Side-chain swaps in a nanobody against a WYL domain-containing protein

The target is a WYL domain-containing protein from a marine sediment metagenome.

Target sequence: MKLYNIASSLILEVASRNDIMDGMHQRRIMELYYDDDEDPGGKGRRWIQMYCYGISKAGNDVVRVYQVGGDTKTIQPGWKLFRVDRMNNLRKLSGTFDESKPLFNPNGDKDMINIHYITQFDN

Starting nanobody, numbered sequentially rather than by an antibody scheme: QVQLVESGGALVQPGGSLRLSCAASGFTFSLAFFRWYRQAPGKEREWVAGMSLRTGYTSYEDSVKGRFTISRDDARNTVYLQMNSLKPEDTAVYYCNVIVEGEYWGQGTQVTVSS

Backbone model:
């Protein structure tokens, strides 16, 4: 059963492993809503590239992302670590990315104890 | 089909001003997220500014804050970049970029700041 938040008439569906893996395998730009200090309640769209999916030192499922834009008050692009249980309405956009952003670690992530998948690039 | 056409690039002296335009078509303008990027010779393309047309929020790369302003004209489906106090290091090809069910790029407009 998918999680609901009906306070704003928006139905929130927490990202599944399949949603994450499918987007990462295709290197798709993704849209989602995310509840953090920059957007309490997860009200703004965010557009991300997903790079590393795994388990944090605290035991949470997490995704290392590069946020390329959004409707949040802080829209500067940059690296972020998202908890999967706060990632809502994750969906693929038509755009892809063929090159990693600077500082991507293709061998792992220092904040993860287990890694489920790392986005693959040609070469 | 999404189209972005930049214009307004020119040669200017240091301290001068320019306004770049990005005329857009093929999508719902008010739901889009616009960005300006630039690429200097031999460098990677870098983000300069962004604007959510749905919320009106804007943000700027630190080196341009206070000098550059992004704005919009909904009647003309056009986003602008007002560039003041231009410096030689602002010399680049400037690209309009939009996220709307995908990411789309314009062809770029050359800005040269030189005495």
């Amino acid at each position: 059963m998918k999680l609901y938040n009906i306070a704003s008439s928006l139905i929130l569906e927490v990202a599944s492993r399949n949603d994450i893996m499918d987007g990462m395998h295709q290197r798709r730009i993704m849209e989602l809503y995310y509840d953090d200090d920059e957007d309490p309640g997860g009200k703004g769209r965010r557009w991300i590239q997903m790079y590393c999916y795994g388990i944090s030192k605290a035991g949470n499922d997490v995704v290392r992302v590069y946020q390329v834009g959004g409707d949040t008050k802080t829209i500067q692009p940059g690296w972020k670590l998202f908890r999967v249980d706060r990632m809502n309405n994750l969906r693929k956009l038509s755009g892809t990315f063929d090159e990693s952003k600077p500082l991507f670690n293709p061998n792992g992530d220092k904040d993860m104890i287990n890694i489920h998948y790392i986005t693959q690039f040609d070469n | 089909q999404v189209q972005l056409v930049e214009s307004g690039g020119a040669l200017v002296q240091p301290g001068g001003s320019l306004r770049l335009s990005c005329a857009a078509s093929g999508f719902t303008f008010s739901l889009a997220f616009f960005r300006w990027y630039r690429q200097a010779p031999g460098k990677e393309r870098e983000w300069v500014a962004g604007m959510s047309l749905r919320t009106g929020y804007t943000s700027y790369e630190d080196s341009v804050k206070g000098r550059f302003t992004i704005s919009r004209d909904d009647a003309r489906n056009t986003v602008y970049l007002q560039m003041n106090s231009l410096k030689p290091e602002d010399t680049a090809v400037y690209y309009c970029n939009v996220i709307v069910e995908g990411e789309y790029w314009g062809q770029g407009t050359q800005v040269t700041v030189s005495s």

Every structure here is computer-generated, and every effect on binding is predicted from those structures, not measured.

Problem: Tyr57, in the binder's CDR2 loop, rests against target Asp71, Thr72 and Lys73. What happens to binding if we go with Tyr57→Arg?

Solution: Predicted binding gets weaker. The variant has no reliable docked position, so its contacts are unknown, though a positive charge may sit poorly beside target Lys73. The starting design remains the template, the best design so far, on which each variant is built.

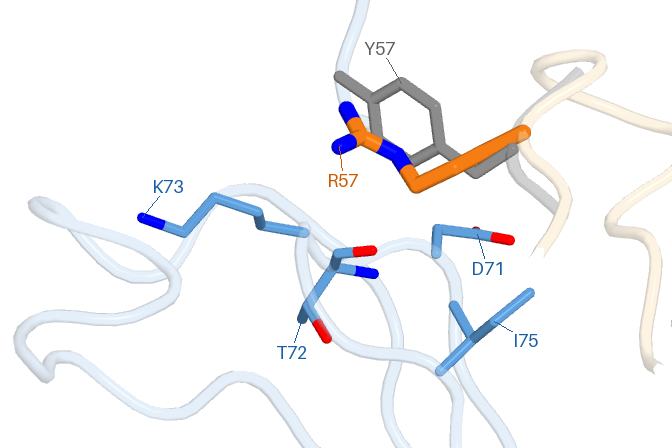
Tyr57→Arg near target Asp71, Thr72 and Lys73, with the old side chain gray, the new one orange and target residues blue. Each close-up shows one of several predicted models, with close polar atoms joined by dashes; a bond that most other predictions lack is treated as absent in the text.

Problem: Binder Arg35 in CDR1 hydrogen-bonds to the backbone of target Val68, while Val100 in CDR3 has no steady partner. If we make Arg35→Tyr/Val100→Tyr, do we lose affinity?

Solution: No, we are predicted to gain it, and both swaps enter the template. Tyr35 bonds to the backbones of target Val68 and Ile75 and lies against Pro77, while Tyr100 only grazes target Trp47. Binder Tyr57 and Ser59 lose some packing. The richer contacts at position 35 suggest a reason, but the swaps are not tested apart.

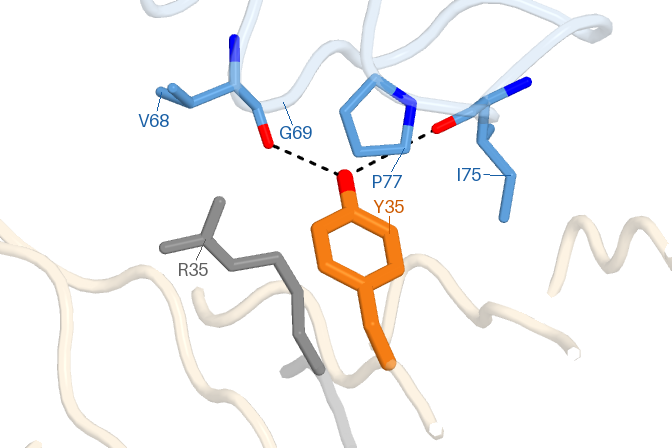
Arg35→Tyr beside target Val68, Ile75 and Pro77.

Problem: Binder Leu31 in CDR1 makes a backbone hydrogen bond to target Arg45, and binder Tyr57 leans on target Thr72 and Lys73. Does Leu31→Glu/Tyr57→Asn make the binder stickier?

Solution: Yes, it is modelled as stickier, and both swaps carry forward. Glu31 keeps the backbone bond and adds a salt bridge to Arg45, Asn57 bonds to the backbone of Thr72, and binder Glu101 gains a hydrogen bond to target Ser94. Either swap may help, since each gives a target loop a matching polar partner.

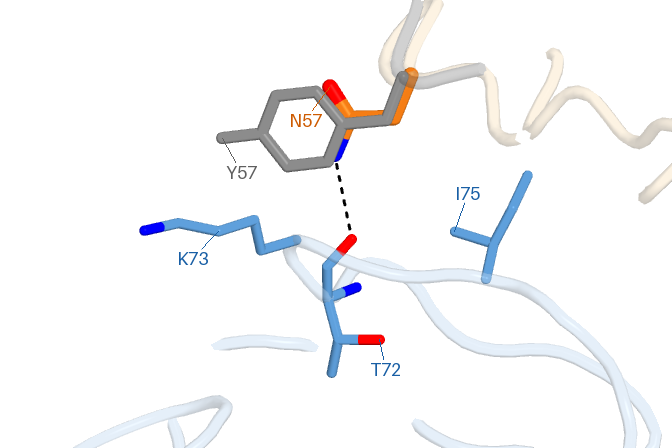
Tyr57→Asn beside target Thr72, Lys73 and Ile75.

Problem: In the binder's CDR3, Tyr100 brushes target Trp47, and Gly102 brushes target Ile29 and Gly95. Does the Tyr100→Phe/Gly102→Phe variant show enhanced affinity over the template?

Solution: No, computed affinity is greatly diminished, and the template stays. Phe100 still just reaches Trp47, and Phe102 presses on Gly95. These contacts do not explain the loss, though the loop may need the flexibility of glycine.

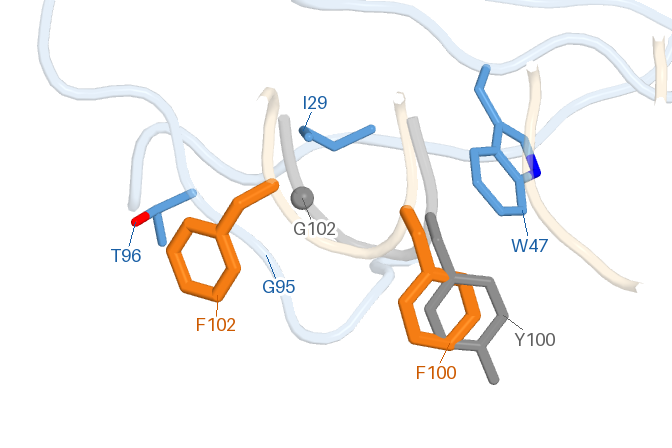
Tyr100→Phe/Gly102→Phe with target Ile29, Trp47 and Gly95.

Problem: Binder Phe33 in CDR1 nestles among target Arg45, Trp47, Gly69, Gly70 and Asp71, and Glu103 in CDR3 forms a salt bridge with target Lys101. With Phe33→Arg/Glu103→Gly, would the binder hold on more firmly?

Solution: No, far less firmly by prediction, and no dependable binding arrangement emerges. Trading a well-packed ring for a positive charge near Arg45 could be costly, as could giving up the salt bridge.

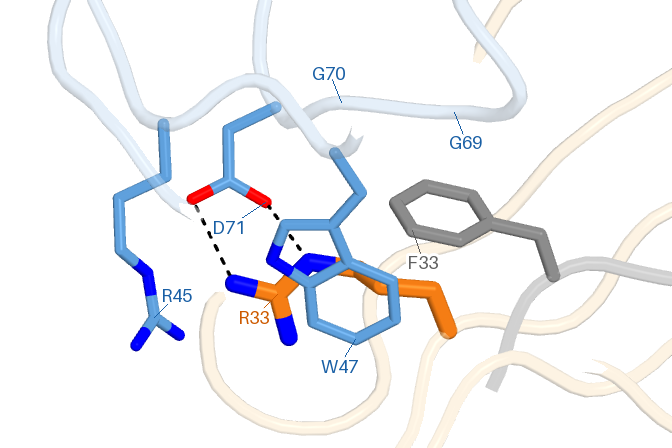
Phe33→Arg among target Arg45, Trp47, Gly69, Gly70 and Asp71.

Problem: Binder Ser30 in CDR1 makes no lasting contact with the target. What happens to binding with Ser30→Arg?

Solution: Nothing really; the prediction is roughly unchanged. Arg30 finds no steady partner either, which probably explains the tolerance. The template keeps serine.

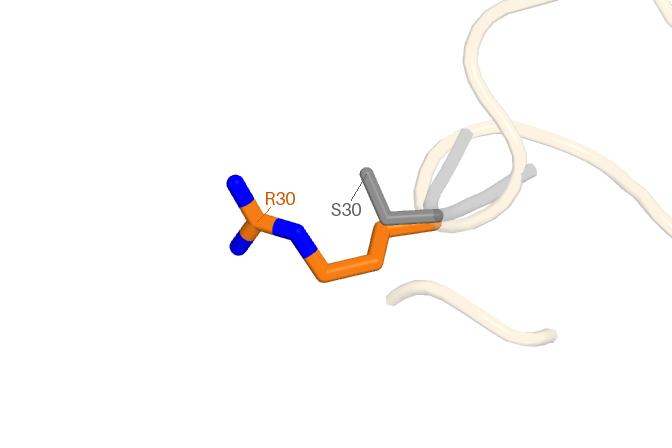
Ser30→Arg, with no target residue close enough to draw.

Problem: Binder Phe33 packs against target Arg45, Trp47 and the stretch from Gly69 to Asp71. If we make Phe33→His alone, do we lose affinity?

Solution: Yes, predicted affinity falls steeply. His33 still touches Trp47 and hydrogen-bonds to Asp71 and the Gly70 backbone, and a few contacts appear elsewhere. However, target Arg45 loses its contacts with binder positions 31, 33 and 54. New hydrogen bonds apparently cannot replace the larger, nonpolar ring and the network around it.

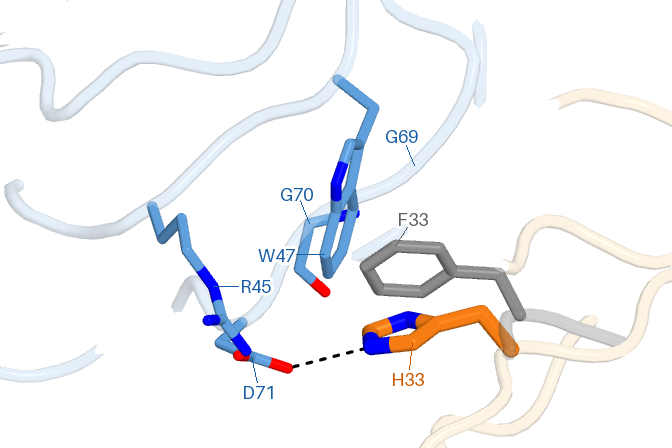
Phe33→His among target Arg45, Trp47, Gly70 and Asp71.

Problem: Binder Tyr35 bonds to the backbones of target Val68 and Ile75, and Ser52 in CDR2 bonds to target Asp71. Does Tyr35→Phe/Ser52→Lys make the binder stickier?

Solution: No, it is predicted to be much less sticky, and it cannot be placed on the target with confidence. Phenylalanine lacks tyrosine's hydrogen-bonding hydroxyl, and lysine may be too long for serine's place despite the acid nearby. Either could be responsible.

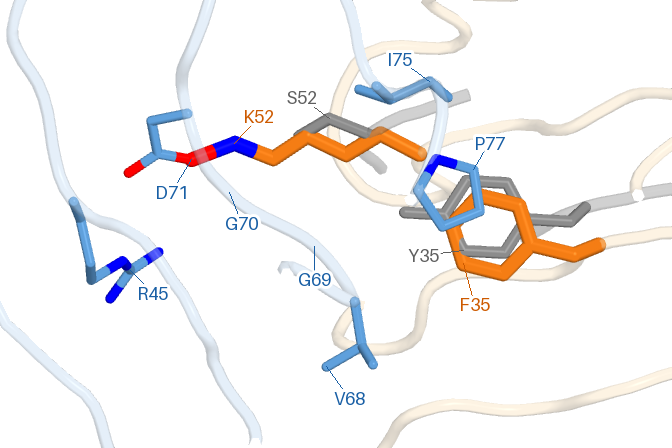
Tyr35→Phe/Ser52→Lys with target Val68, Asp71, Ile75 and Pro77.

Problem: Binder Ser52 hydrogen-bonds to target Asp71, while binder Tyr100 skims target Trp47. Does the Ser52→Thr/Tyr100→Asp variant show enhanced affinity over the template?

Solution: No, modelled affinity is sharply diminished. Thr52 loses the bond and only grazes target Gly70 and Ile75, and Asp100 hardly meets target Trp47 and Leu93. Binder Glu103 gains a bond to target Gln49, but several contacts with target Arg45 disappear. Threonine's extra methyl may misalign its hydroxyl, or aspartate may suit its nonpolar neighbours badly.

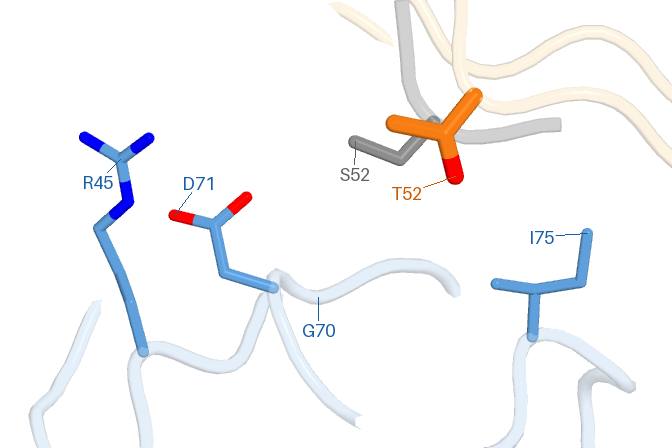
Ser52→Thr near target Gly70, Asp71 and Ile75.

Problem: Binder Arg54 in CDR2 forms a salt bridge with target Asp71 and lies against target Arg45, despite their like charges. Would Arg54→Ser give a firmer hold?

Solution: No, the expected hold is less firm. Ser54 scarcely reaches either residue, and binder Glu31 and Phe33 lose their contacts with Arg45. Arginine's bridge and packing seem to outweigh any repulsion.

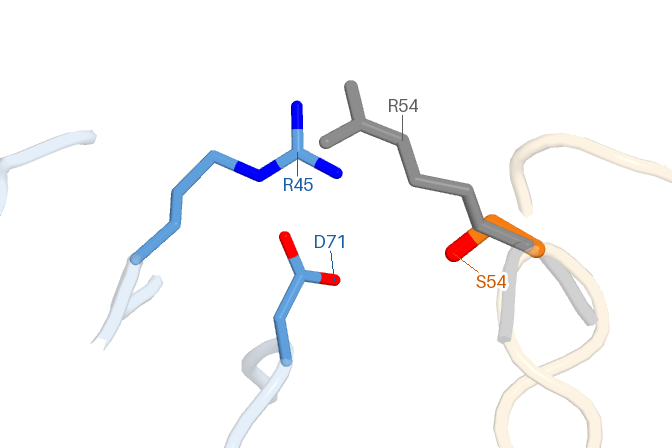
Arg54→Ser beside target Arg45 and Asp71.

Problem: Binder Gly50 in CDR2 lightly touches target Ile75, as binder Tyr100 does target Trp47. What happens to binding if we go with Gly50→Phe/Tyr100→Asn?

Solution: Predicted binding gets far weaker, with no trustworthy structure to inspect. There may be no room for a ring beside Ile75, although the swap at position 100 could contribute too.

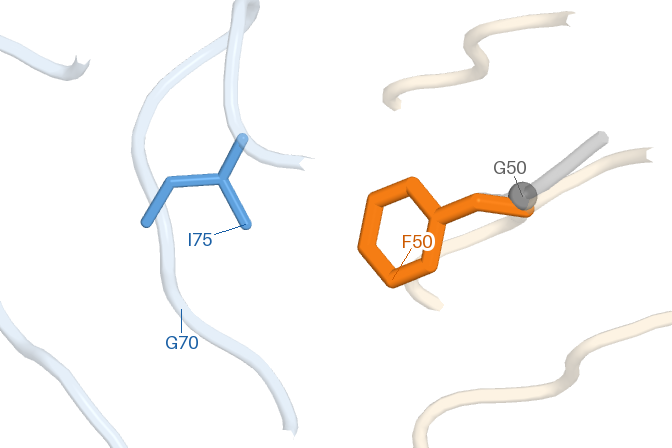
Gly50→Phe near target Gly70 and Ile75.

Problem: Besides its two hydrogen bonds to the target backbone, binder Tyr35 packs against target Val68 and Pro77. If we make Tyr35→Ile, do we lose affinity?

Solution: Yes, computed affinity falls. Ile35 makes neither bond and only brushes Val68 and Pro77, while binder Phe33 trades contact with target Arg45 for Ile75. The position appears to need tyrosine's reach and polar tip, beyond plain hydrophobicity.

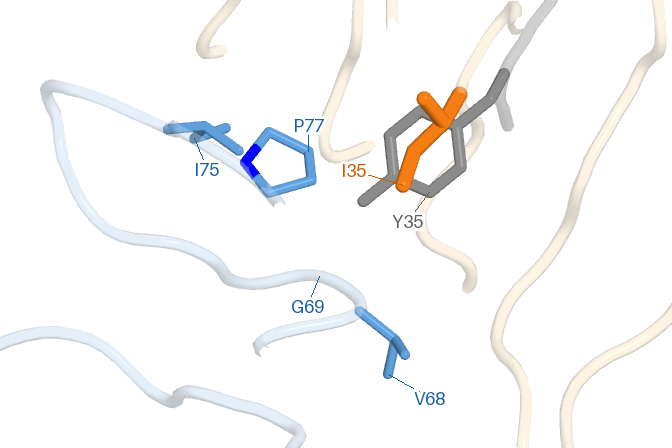
Tyr35→Ile beside target Val68, Ile75 and Pro77.

Problem: Binder Arg54 touches target Arg45 and pairs its charge with target Asp71. Does Arg54→Tyr make the binder stickier?

Solution: No, it is modelled as far less sticky. Tyr54 settles against target Arg45 and Trp47, but the bridge to Asp71 is gone, and binder Glu31 and Phe33 again let go of Arg45. Serine and tyrosine cause the same losses, which suggests that Arg54 organizes this charged cluster.

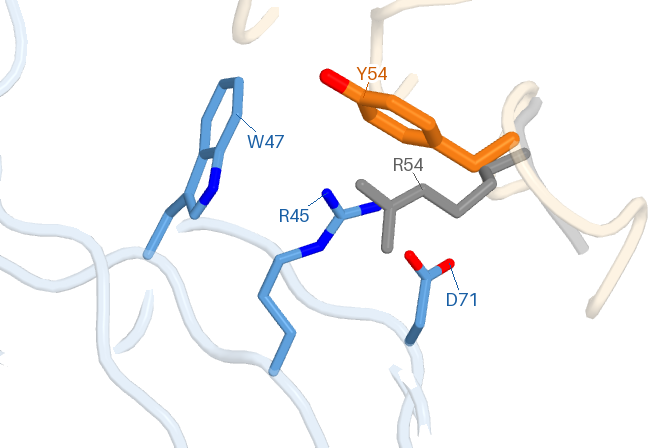
Arg54→Tyr with target Arg45, Trp47 and Asp71.

Problem: Binder Tyr100 makes only glancing contact with target Trp47. Does the Tyr100→Phe variant show enhanced affinity over the template?

Solution: Yes, predicted affinity is enhanced, and Phe100 joins the template. It touches Trp47 just as lightly, so the contacts do not explain the gain. The result does point to Gly102→Phe as the damaging swap in the earlier pair.

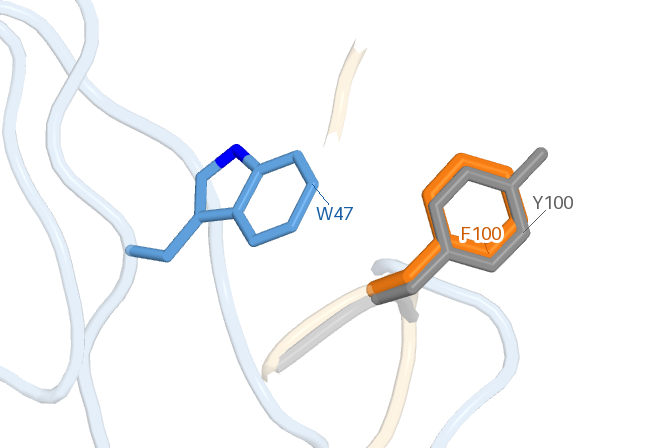
Tyr100→Phe beside target Trp47.

Problem: Binder Glu31 holds target Arg45 through a salt bridge and a backbone hydrogen bond, and binder Phe100 skims target Trp47. With Glu31→Trp/Phe100→Tyr, would the binder hold on more firmly?

Solution: No, less firmly in the prediction. Trp31 leaves Arg45 for target Trp47, and Tyr100 grazes target Leu93. Binder Phe33 loses some packing and Ser52 loses its bond to target Asp71, though binder Glu103 gains one to target Gln49. Undoing the favorable swap at position 100 probably costs something, so tryptophan's share is uncertain.

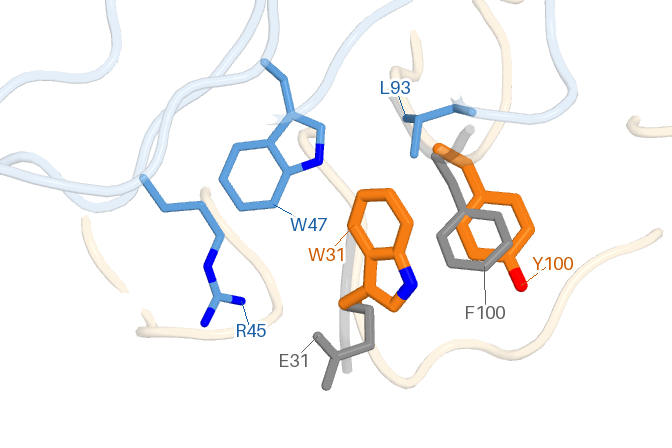
Glu31→Trp/Phe100→Tyr with target Arg45, Trp47 and Leu93.

Problem: Binder Glu31 pairs with target Arg45, while Glu101 in CDR3 rests on target Leu93 and hydrogen-bonds to Ser94 and Gly95. What happens to binding with Glu31→Lys/Glu101→Leu?

Solution: Computed binding gets much weaker. Lys31 has no steady partner, Leu101 keeps only the backbone bond to Gly95, and binder Phe33, Arg54 and Thr55 lose packing. Repulsion from Arg45 and the missing bonds to Ser94 are both plausible causes.

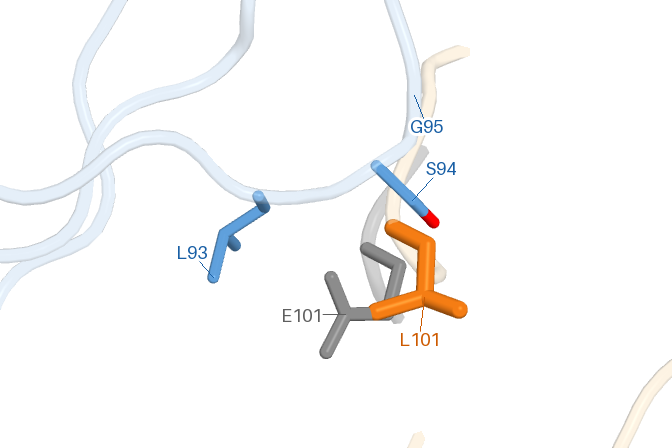
Glu101→Leu beside target Leu93, Ser94 and Gly95.

Problem: Binder Thr58 in CDR2 just reaches target Ile75. If we make Thr58→Val, do we lose affinity?

Solution: No, predicted affinity is about the same. The similarly shaped valine makes the same faint contact, so the hydroxyl seems to matter little. The template retains threonine.

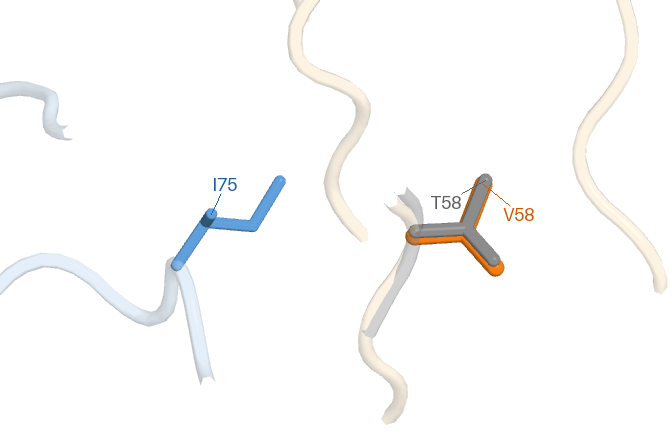
Thr58→Val near target Ile75.

Problem: Binder Glu31 bridges to target Arg45, and Ile99 in CDR3 sits against target Trp47 and Val68. Does Glu31→Tyr/Ile99→Thr make the binder stickier?

Solution: No, it is expected to be far less sticky, and its position on the target is uncertain. One swap removes a paired charge and the other shrinks a hydrophobic side chain, so either or both may matter.

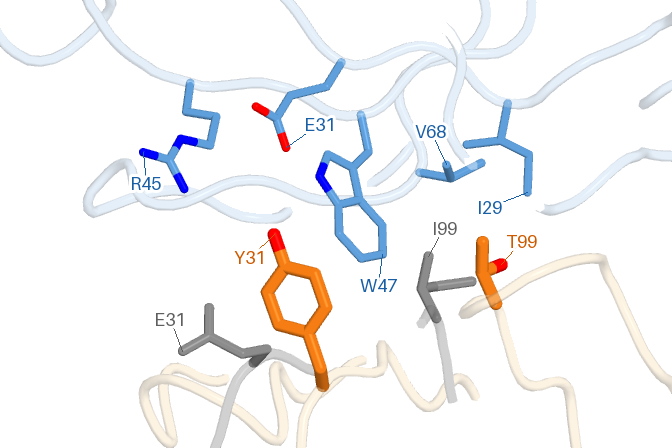
Glu31→Tyr/Ile99→Thr with target Ile29, Arg45, Trp47 and Val68.

Problem: Binder Gly50, which has no side chain, makes minimal contact with target Ile75. Does the Gly50→Ala variant show enhanced affinity over the template?

Solution: No, modelled affinity is greatly diminished. Ala50 packs against Ile75, but binder Tyr35 loses its bond to that residue's backbone. Even a methyl seems to crowd this spot, in keeping with the variant that puts phenylalanine here.

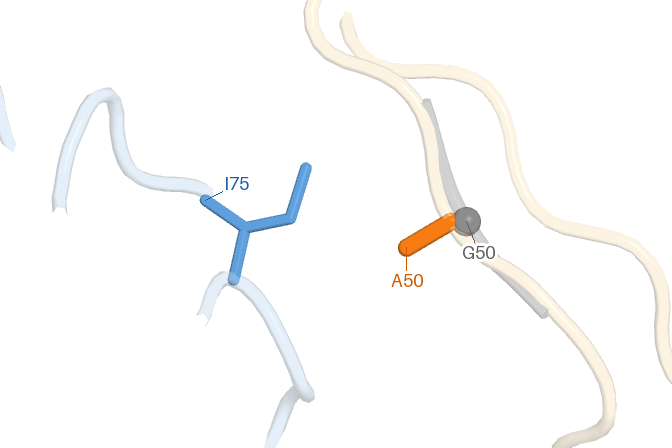
Gly50→Ala beside target Ile75.

The best design overall carries Leu31→Glu/Arg35→Tyr/Tyr57→Asn/Val100→Phe. It is predicted to bind far better than the starting nanobody, through a confidently modelled interface.

Final sequence: QVQLVESGGALVQPGGSLRLSCAASGFTFSEAFFYWYRQAPGKEREWVAGMSLRTGNTSYEDSVKGRFTISRDDARNTVYLQMNSLKPEDTAVYYCNVIFEGEYWGQGTQVTVSS

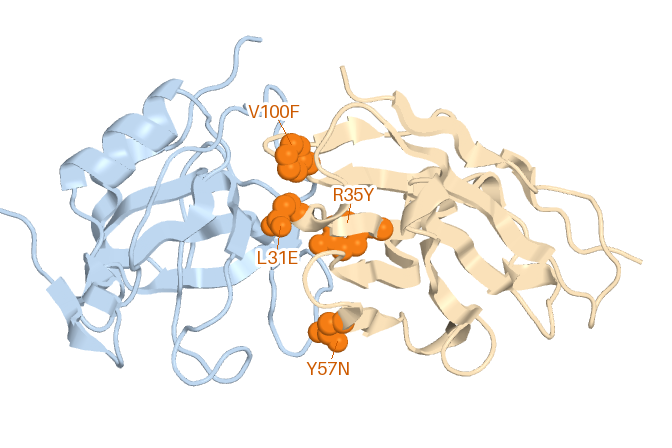
The whole final complex, with the target pale blue, the binder pale orange and the side chains that differ from the start as orange spheres.

Against this target, the predictions favor a binder with an aromatic and hydrophobic center. Binder Phe33 and Ile99 cover target Trp47, and binder Tyr35 combines packing with hydrogen bonds to the backbones of target Val68 and Ile75. Beside that center, they favor a polar network around target Arg45 and Asp71, with an acid at binder position 31, arginine at 54 and a small hydroxyl side chain at 52.

At the edges, the favored design has Asn57 bonding to the backbones of target Thr72 and Lys73, Glu101 bonding to target Ser94, and Glu103 pairing with target Lys101, though none of these is tested alone. Phenylalanine is preferred to tyrosine at binder position 100 for reasons that remain unclear, and positions 30 and 58 each tolerate the one swap tried.

The predictions argue against adding bulk at binder Gly50 or Gly102, putting a polar residue at 33, shortening Tyr35 or placing arginine at 57. They also warn against gaining a new contact at the expense of the network around target Arg45.